# Side-chain changes in a minibinder against MraZ

The target was the transcriptional regulator MraZ from unclassified Chloroflexota.

Target sequence: MFLGEHSHTIDEKGRLTLPARWREQLGPRVVVTRGMEPCLFVFPEAKFETFLNEINTVGLTAADARGLSRFFSSKATDDELDKQGRISLPQNLREFAQLNGEVMVVGAFDHIELWRPTQYAAADEELVKNVPDMSERVNQALQRPREK

Starting binder sequence: MSEDERIAEGREMLEMIARSVKDRIIRKLIEHVIRKAERRDPPEDIAQSLSYAYGPPAASYLYKILTS

A model of the two together, with the target as the first chain:
Amino acid sequence: MFLGEHSHTIDEKGRLTLPARWREQLGPRVVVTRGMEPCLFVFPEAKFETFLNEINTVGLTAADARGLSRFFSSKATDDELDKQGRISLPQNLREFAQLNGEVMVVGAFDHIELWRPTQYAAADEELVKNVPDMSERVNQALQRPREK
Amino acid sequence: MSEDERIAEGREMLEMIARSVKDRIIRKLIEHVIRKAERRDPPEDIAQSLSYAYGPPAASYLYKILTS
């Protein structure tokens, strides 16, 4: 489980060091792809297929599900962490998320997210406006007795 | 209306359409999260699914509620 935030820097060759505490859990191989916001998702290799399968169970139309799966898969790149725990970010992915210099490296339970710091701050502020409502709906669902 | 104003209006309309498609997808993701909660799925699994739609801060907040 990945939790917390870290600040790291992309080097001149487009490599990013991942937090040492997460490297064993990520495994030797990862899949890097686009997020739904201007960010990157980094999955342990085995988790990427599970993620795509979950998208298919969300209740989207077949067209939306295919489009979303293509969005994540068509630009996905698999890579290995080097001995220093770095991954190489292809230029097209860096351009998509506008990553250069400082990068916010954020835990998201089953994956890691890579954000431009200013974009992350803006997205975080927007999400805070909606969190009470969504959390209340989920909390109410958990407090209901199960029907038999 | 000037050409610049027409371009700005057209861009606003395209942005509203794109937001509507994203909102539809996010709504379905939230319904999926609620269904996981109704099934009593593990709190980690519920929170990770929320992170796909609203990112890590929202998911972490929900996780704390589910495990408190």

All structures and effects on binding were computed predictions, plausible but never measured.

## Round 1

Grafting Lys36 to Arg and Tyr63 to Leu onto the starting design greatly loosened its predicted grip. Lys36 had formed a salt bridge with target Glu54, and Tyr63 had rested against target Met1 and Phe109. The variant could not be placed reliably, leaving the cause unresolved.

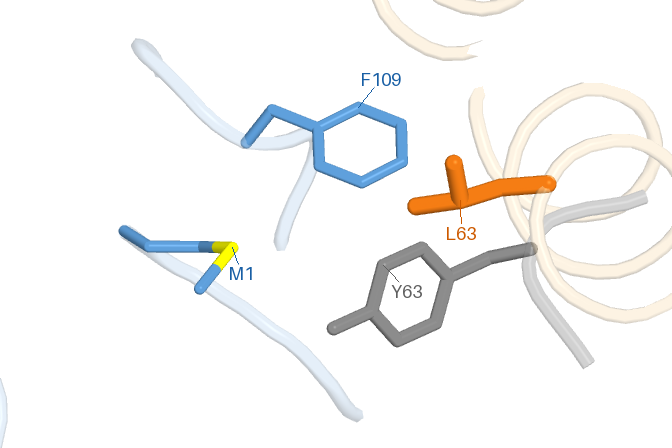
Tyr63 to Leu beside target Met1 and Phe109, with the old side chain gray, the new one orange and target residues blue. Throughout, dashed lines are the polar contacts of just the one model drawn; the text counts only contacts that most of the models share.

## Round 2

The variant carrying Tyr52 to Asp and Tyr54 to Trp was predicted to bind far more weakly than the start. No dependable complex emerged. Tyr52 had touched target Phe51, Asp110 and His111, and Tyr54 target Met134. A carboxylate may have suited position 52's aromatic and acidic surroundings poorly.

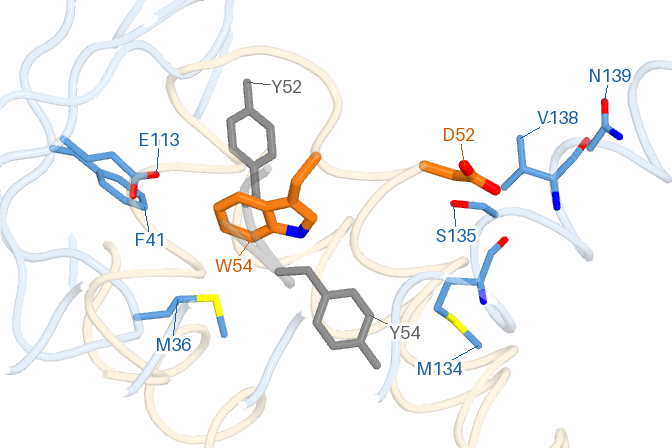
Tyr52 to Asp and Tyr54 to Trp, overlaid on the earlier pose, near target Phe41, Glu113 and Met134.

## Round 3

Once Ser49 to Phe and Tyr52 to Val were made, the modelled binder gripped far more tightly than the start. Position 49 exchanged a hydrogen bond to target Glu54 for packing against target Phe51, Glu54 and Val58. Val52 gave up tyrosine's hydrogen bond to target Asp110 and lay against target Phe41 and Phe51 as the binder shifted. Better nonpolar packing probably outweighed the lost bonds. Both changes were carried forward.

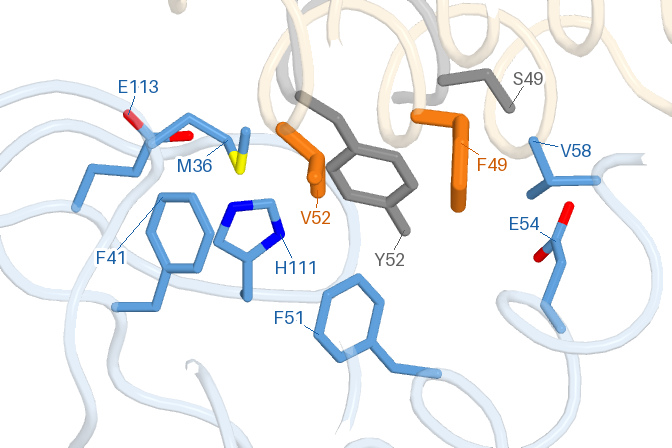
Ser49 to Phe and Tyr52 to Val among target Phe41, Phe51, Glu54 and Val58.

## Round 4

For Ile17 to Asn with Tyr63 to Leu, the predicted verdict was strongly unfavorable against the best design so far. The binder moved, and Asn17 lost isoleucine's contact with target Val131, while Leu63 still reached target Phe109. Losing a hydrophobic contact may have mattered, although Leu63 could have contributed.

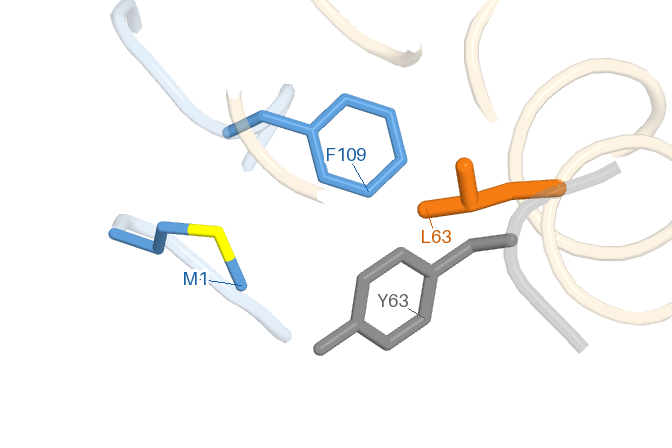
Tyr63 to Leu beside target Met1 and Phe109.

## Round 5

Under Phe49 to Thr and Val52 to Met, predicted affinity fell sharply. Met52 still met target Phe41 and Phe51, but Thr49 made no lasting contact. Threonine was probably too short to replace the ring against target Phe51, Glu54 and Val58.

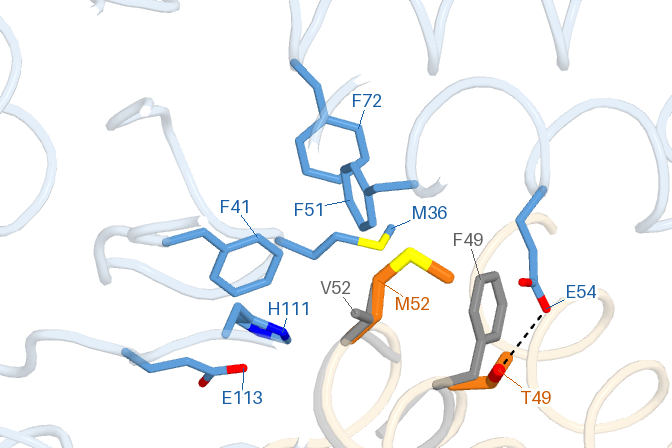
Phe49 to Thr and Val52 to Met near target Phe41, Phe51 and Glu54.

## Round 6

For Glu12 to Asp and Glu44 to Asp, computed binding was much lower, with no credible docked arrangement. Glu44 had touched target Met1, whereas Glu12 had no stable target partner. These sparse contacts did not explain the loss.

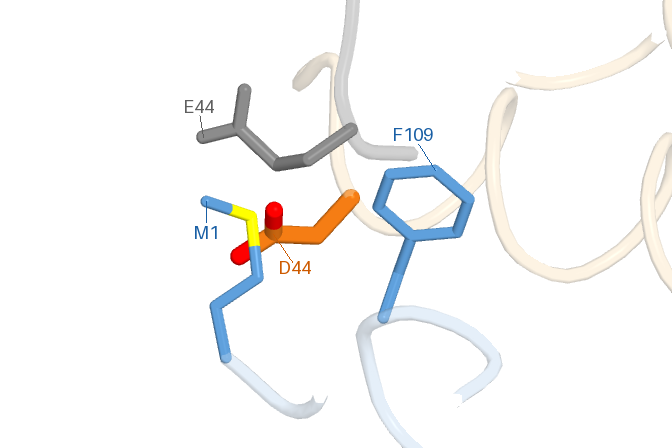
Glu44 to Asp, overlaid on the earlier pose, near target Met1 and Phe109.

## Round 7

Introducing Arg35 to Met and Ser60 to Tyr into the best design so far improved its predicted grip. Met35 surrendered a hydrogen bond to the backbone of target Val58. Where serine had made no steady contact, Tyr60 lay against target Leu3 and Phe109 and hydrogen-bonded to the target backbone at Gly4 and Gly107. Its ring and hydroxyl plausibly supplied the gain, although neither change was tested alone. Both were kept.

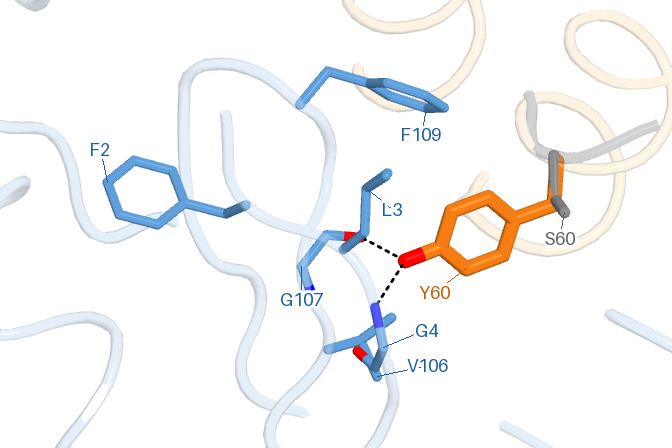
Ser60 to Tyr among target Leu3, Gly4, Gly107 and Phe109.

## Round 8

The Ile25 to Phe and Leu29 to Thr variant had far weaker predicted binding than the best design so far. Its placement was uncertain. The original residues, in the binder's second helix, had together covered target Met36, Val58, Asp64 and Leu68. A bulky ring and a small polar group may have fitted this largely nonpolar patch poorly.

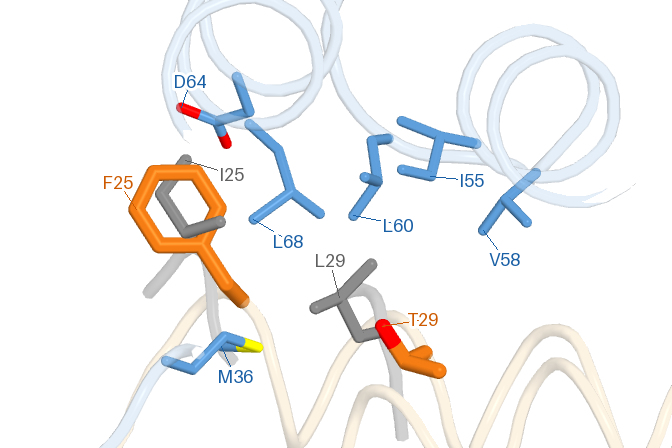
Ile25 to Phe and Leu29 to Thr near target Met36, Val58, Asp64 and Leu68.

## Round 9

With Glu9 to Arg and Ser20 to Ala in place, the binder was expected to hold more loosely. Ala20 kept contact with target Asn130. Arg9 gained packing against target Val138 and Ala141 but approached target Arg146, so charge repulsion may have outweighed the added contact.

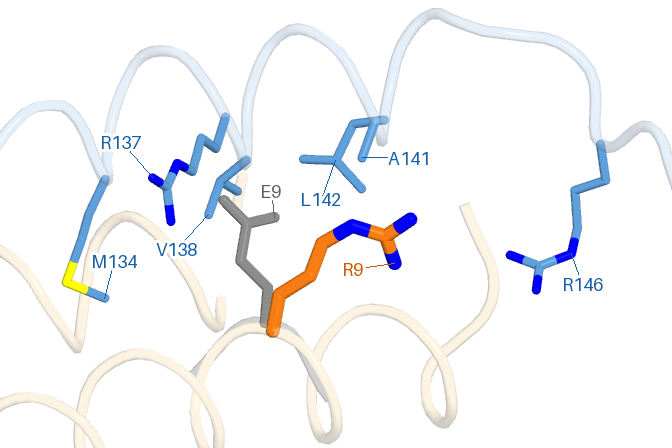
Glu9 to Arg near target Val138, Ala141 and Arg146.

## Round 10

On Lys22 to Pro and Val52 to Ala, the computed verdict was heavily unfavorable, and no convincing binding mode remained. Alanine probably offered less surface to target Phe41 and Phe51 than valine had. Lys22 had lacked a steady target contact, but proline could have distorted its loop.

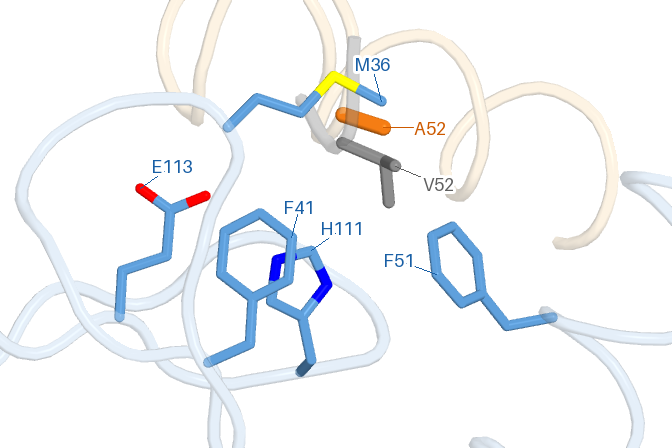
Val52 to Ala beside target Phe41 and Phe51.

## Round 11

Under Ile26 to Trp and His32 to Leu, modelled affinity dropped steeply, leaving the binder's position unclear. Ile26 had only grazed target Met36, while His32 had hydrogen-bonded to target Glu54 and contacted target Thr57 and Val58. Leucine could not supply that bond, and tryptophan may have been too bulky.

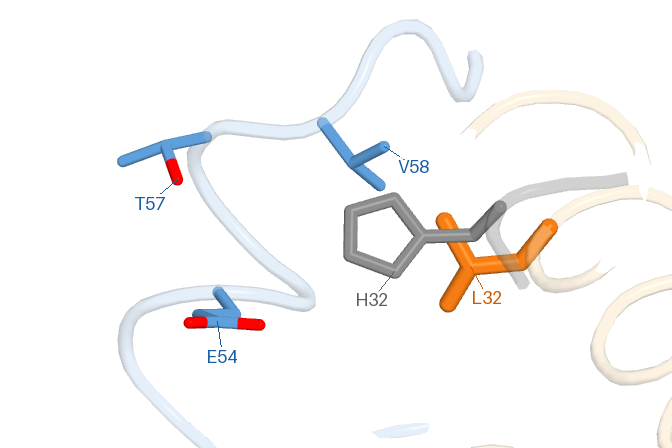
His32 to Leu beside target Glu54, Thr57 and Val58.

## Round 12

For Met16 to Tyr and Pro56 to Leu, predicted binding was far lower. Tyr16 gained contacts with target Val131 and Met134. Leu56 retained target Val106 but traded target Glu113, Trp115 and Tyr120 for Ala108 and Phe109, suggesting that proline's compact ring fitted this site better.

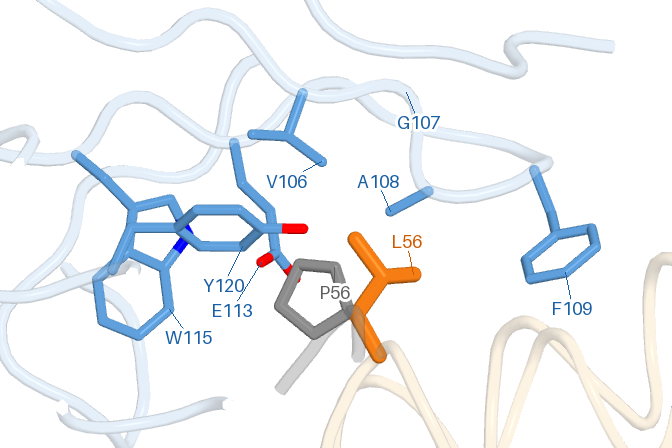
Pro56 to Leu among target Val106, Phe109, Trp115 and Tyr120.

## Round 13

Adding Glu9 to Ala and His32 to Lys to the best design so far greatly weakened its predicted hold. No reliable pose resulted. Glu9 had merely brushed target Met134 and Arg137. Although lysine could in principle pair with target Glu54, it may have lacked histidine's combination of ring packing and hydrogen-bond geometry.

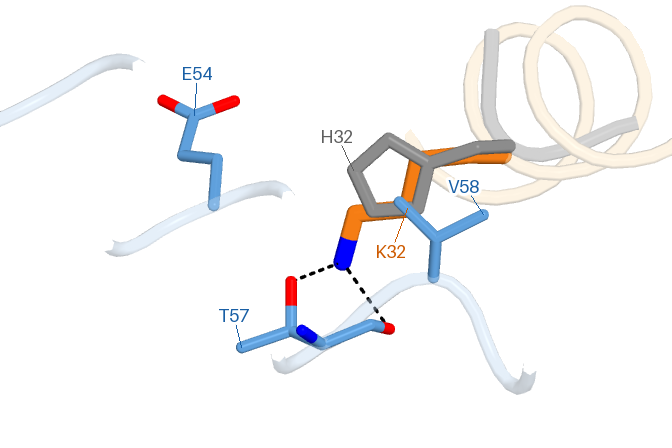
His32 to Lys beside target Glu54, Thr57 and Val58.

## Round 14

The variant combining Gln48 to Ala and Val52 to Pro was predicted to bind about as well as the best design so far. Ala48 preserved contact with target Phe109 and Asp110. Pro52, compact and nonpolar like valine, kept target Phe41 and Phe51 and added His111. The pair was not adopted.

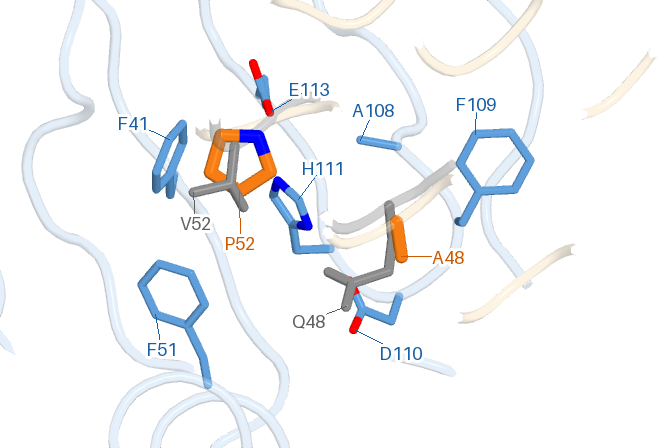
Gln48 to Ala and Val52 to Pro near target Phe41, Phe51, Phe109 and Asp110.

## Round 15

Once Gln48 to Ala and Tyr61 to Arg were made, the binder was expected to grip more tightly. Ala48 kept target Asp110 but lost Phe109. Whereas Tyr61 had touched target Met134, Arg61 lay along target Leu127 and Val131 and hydrogen-bonded to the latter's backbone. Its long chain and polar tip plausibly helped, though its effect was not isolated. Both changes were carried forward.

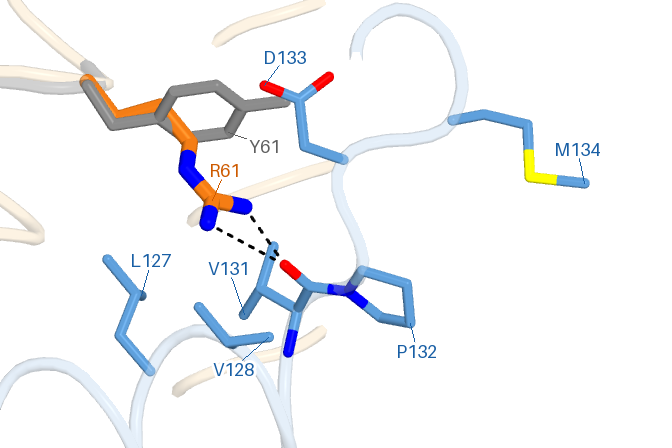
Tyr61 to Arg near target Leu127, Val131 and Met134.

## Round 16

For Phe49 to Lys and Ser51 to Lys, the modelled verdict was strongly unfavorable, and the complex was poorly defined. Phe49 had covered target Glu54, Ile55 and Val58, and Ser51 had hydrogen-bonded to target Glu113. Long, charged side chains were probably hard to accommodate despite the nearby acids.

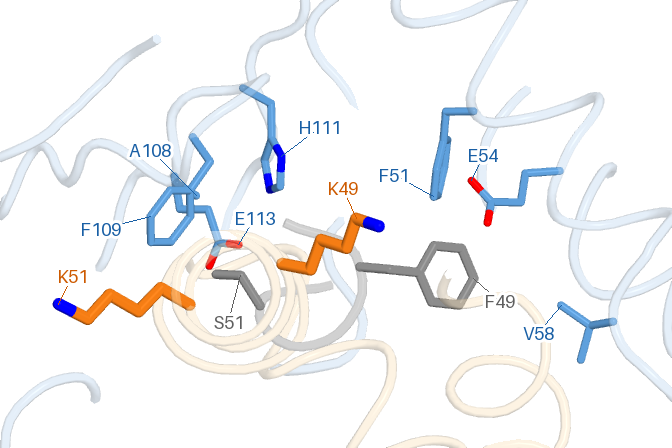
Phe49 to Lys and Ser51 to Lys, overlaid on the earlier pose, near target Glu54, Val58 and Glu113.

## Round 17

Under Ser51 to His and Pro56 to Asn, computed affinity went far down. His51 still hydrogen-bonded to target Glu113, but the binder shifted. Asn56 lost proline's seat against target Val106, Glu113, Trp115 and Tyr120 and only skimmed target Asp124 and Leu127. That loss, or the added bulk at position 51, may have been responsible.

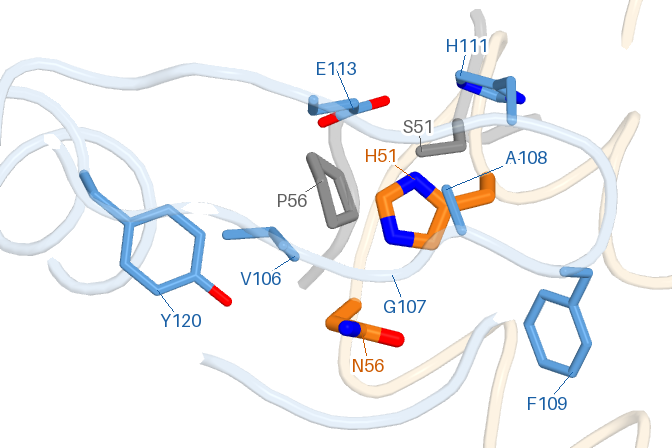
Ser51 to His and Pro56 to Asn near target Val106, Phe109, Glu113 and Tyr120.

## The resulting design

The best design overall came from round 15 and was predicted to bind far better than the start. It carried Arg35 to Met, Gln48 to Ala, Ser49 to Phe, Tyr52 to Val, Ser60 to Tyr and Tyr61 to Arg.

Final sequence: MSEDERIAEGREMLEMIARSVKDRIIRKLIEHVIMKAERRDPPEDIAAFLSVAYGPPAAYRLYKILTS

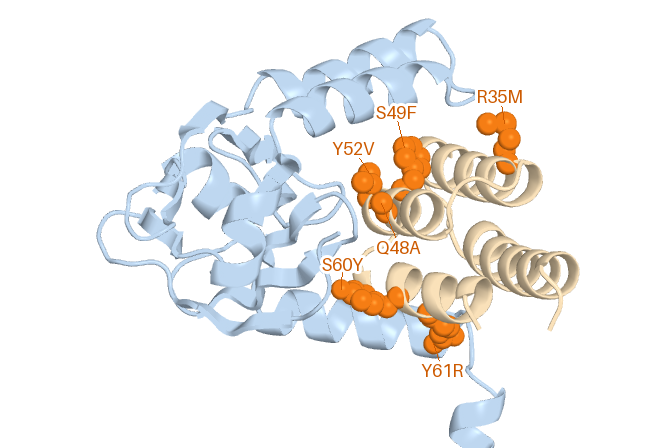
The whole final complex, with the target pale blue, the binder pale orange and side chains differing from the start as orange spheres.

Because changes came in pairs, preferences at single positions remained inferences. In the binder's third helix, the predictions favored an aromatic residue at 49 against target Ile55 and Val58, a small hydrogen-bonding residue at 51 facing target Glu113, and a compact nonpolar valine or proline at 52 against target Phe41 and Phe51. In the fourth helix, they favored Pro56 beside target Trp115 and Tyr120, with Tyr60 and Arg61 combining packing with hydrogen bonds to the target backbone. Elsewhere they favored keeping aliphatic residues at binder positions 17, 25 and 29, and His32 opposite target Glu54.

The predictions argued against small polar or charged residues at binder position 49, an acid at 52, replacing His32 or Pro56, and bringing positive charge close to target Arg146.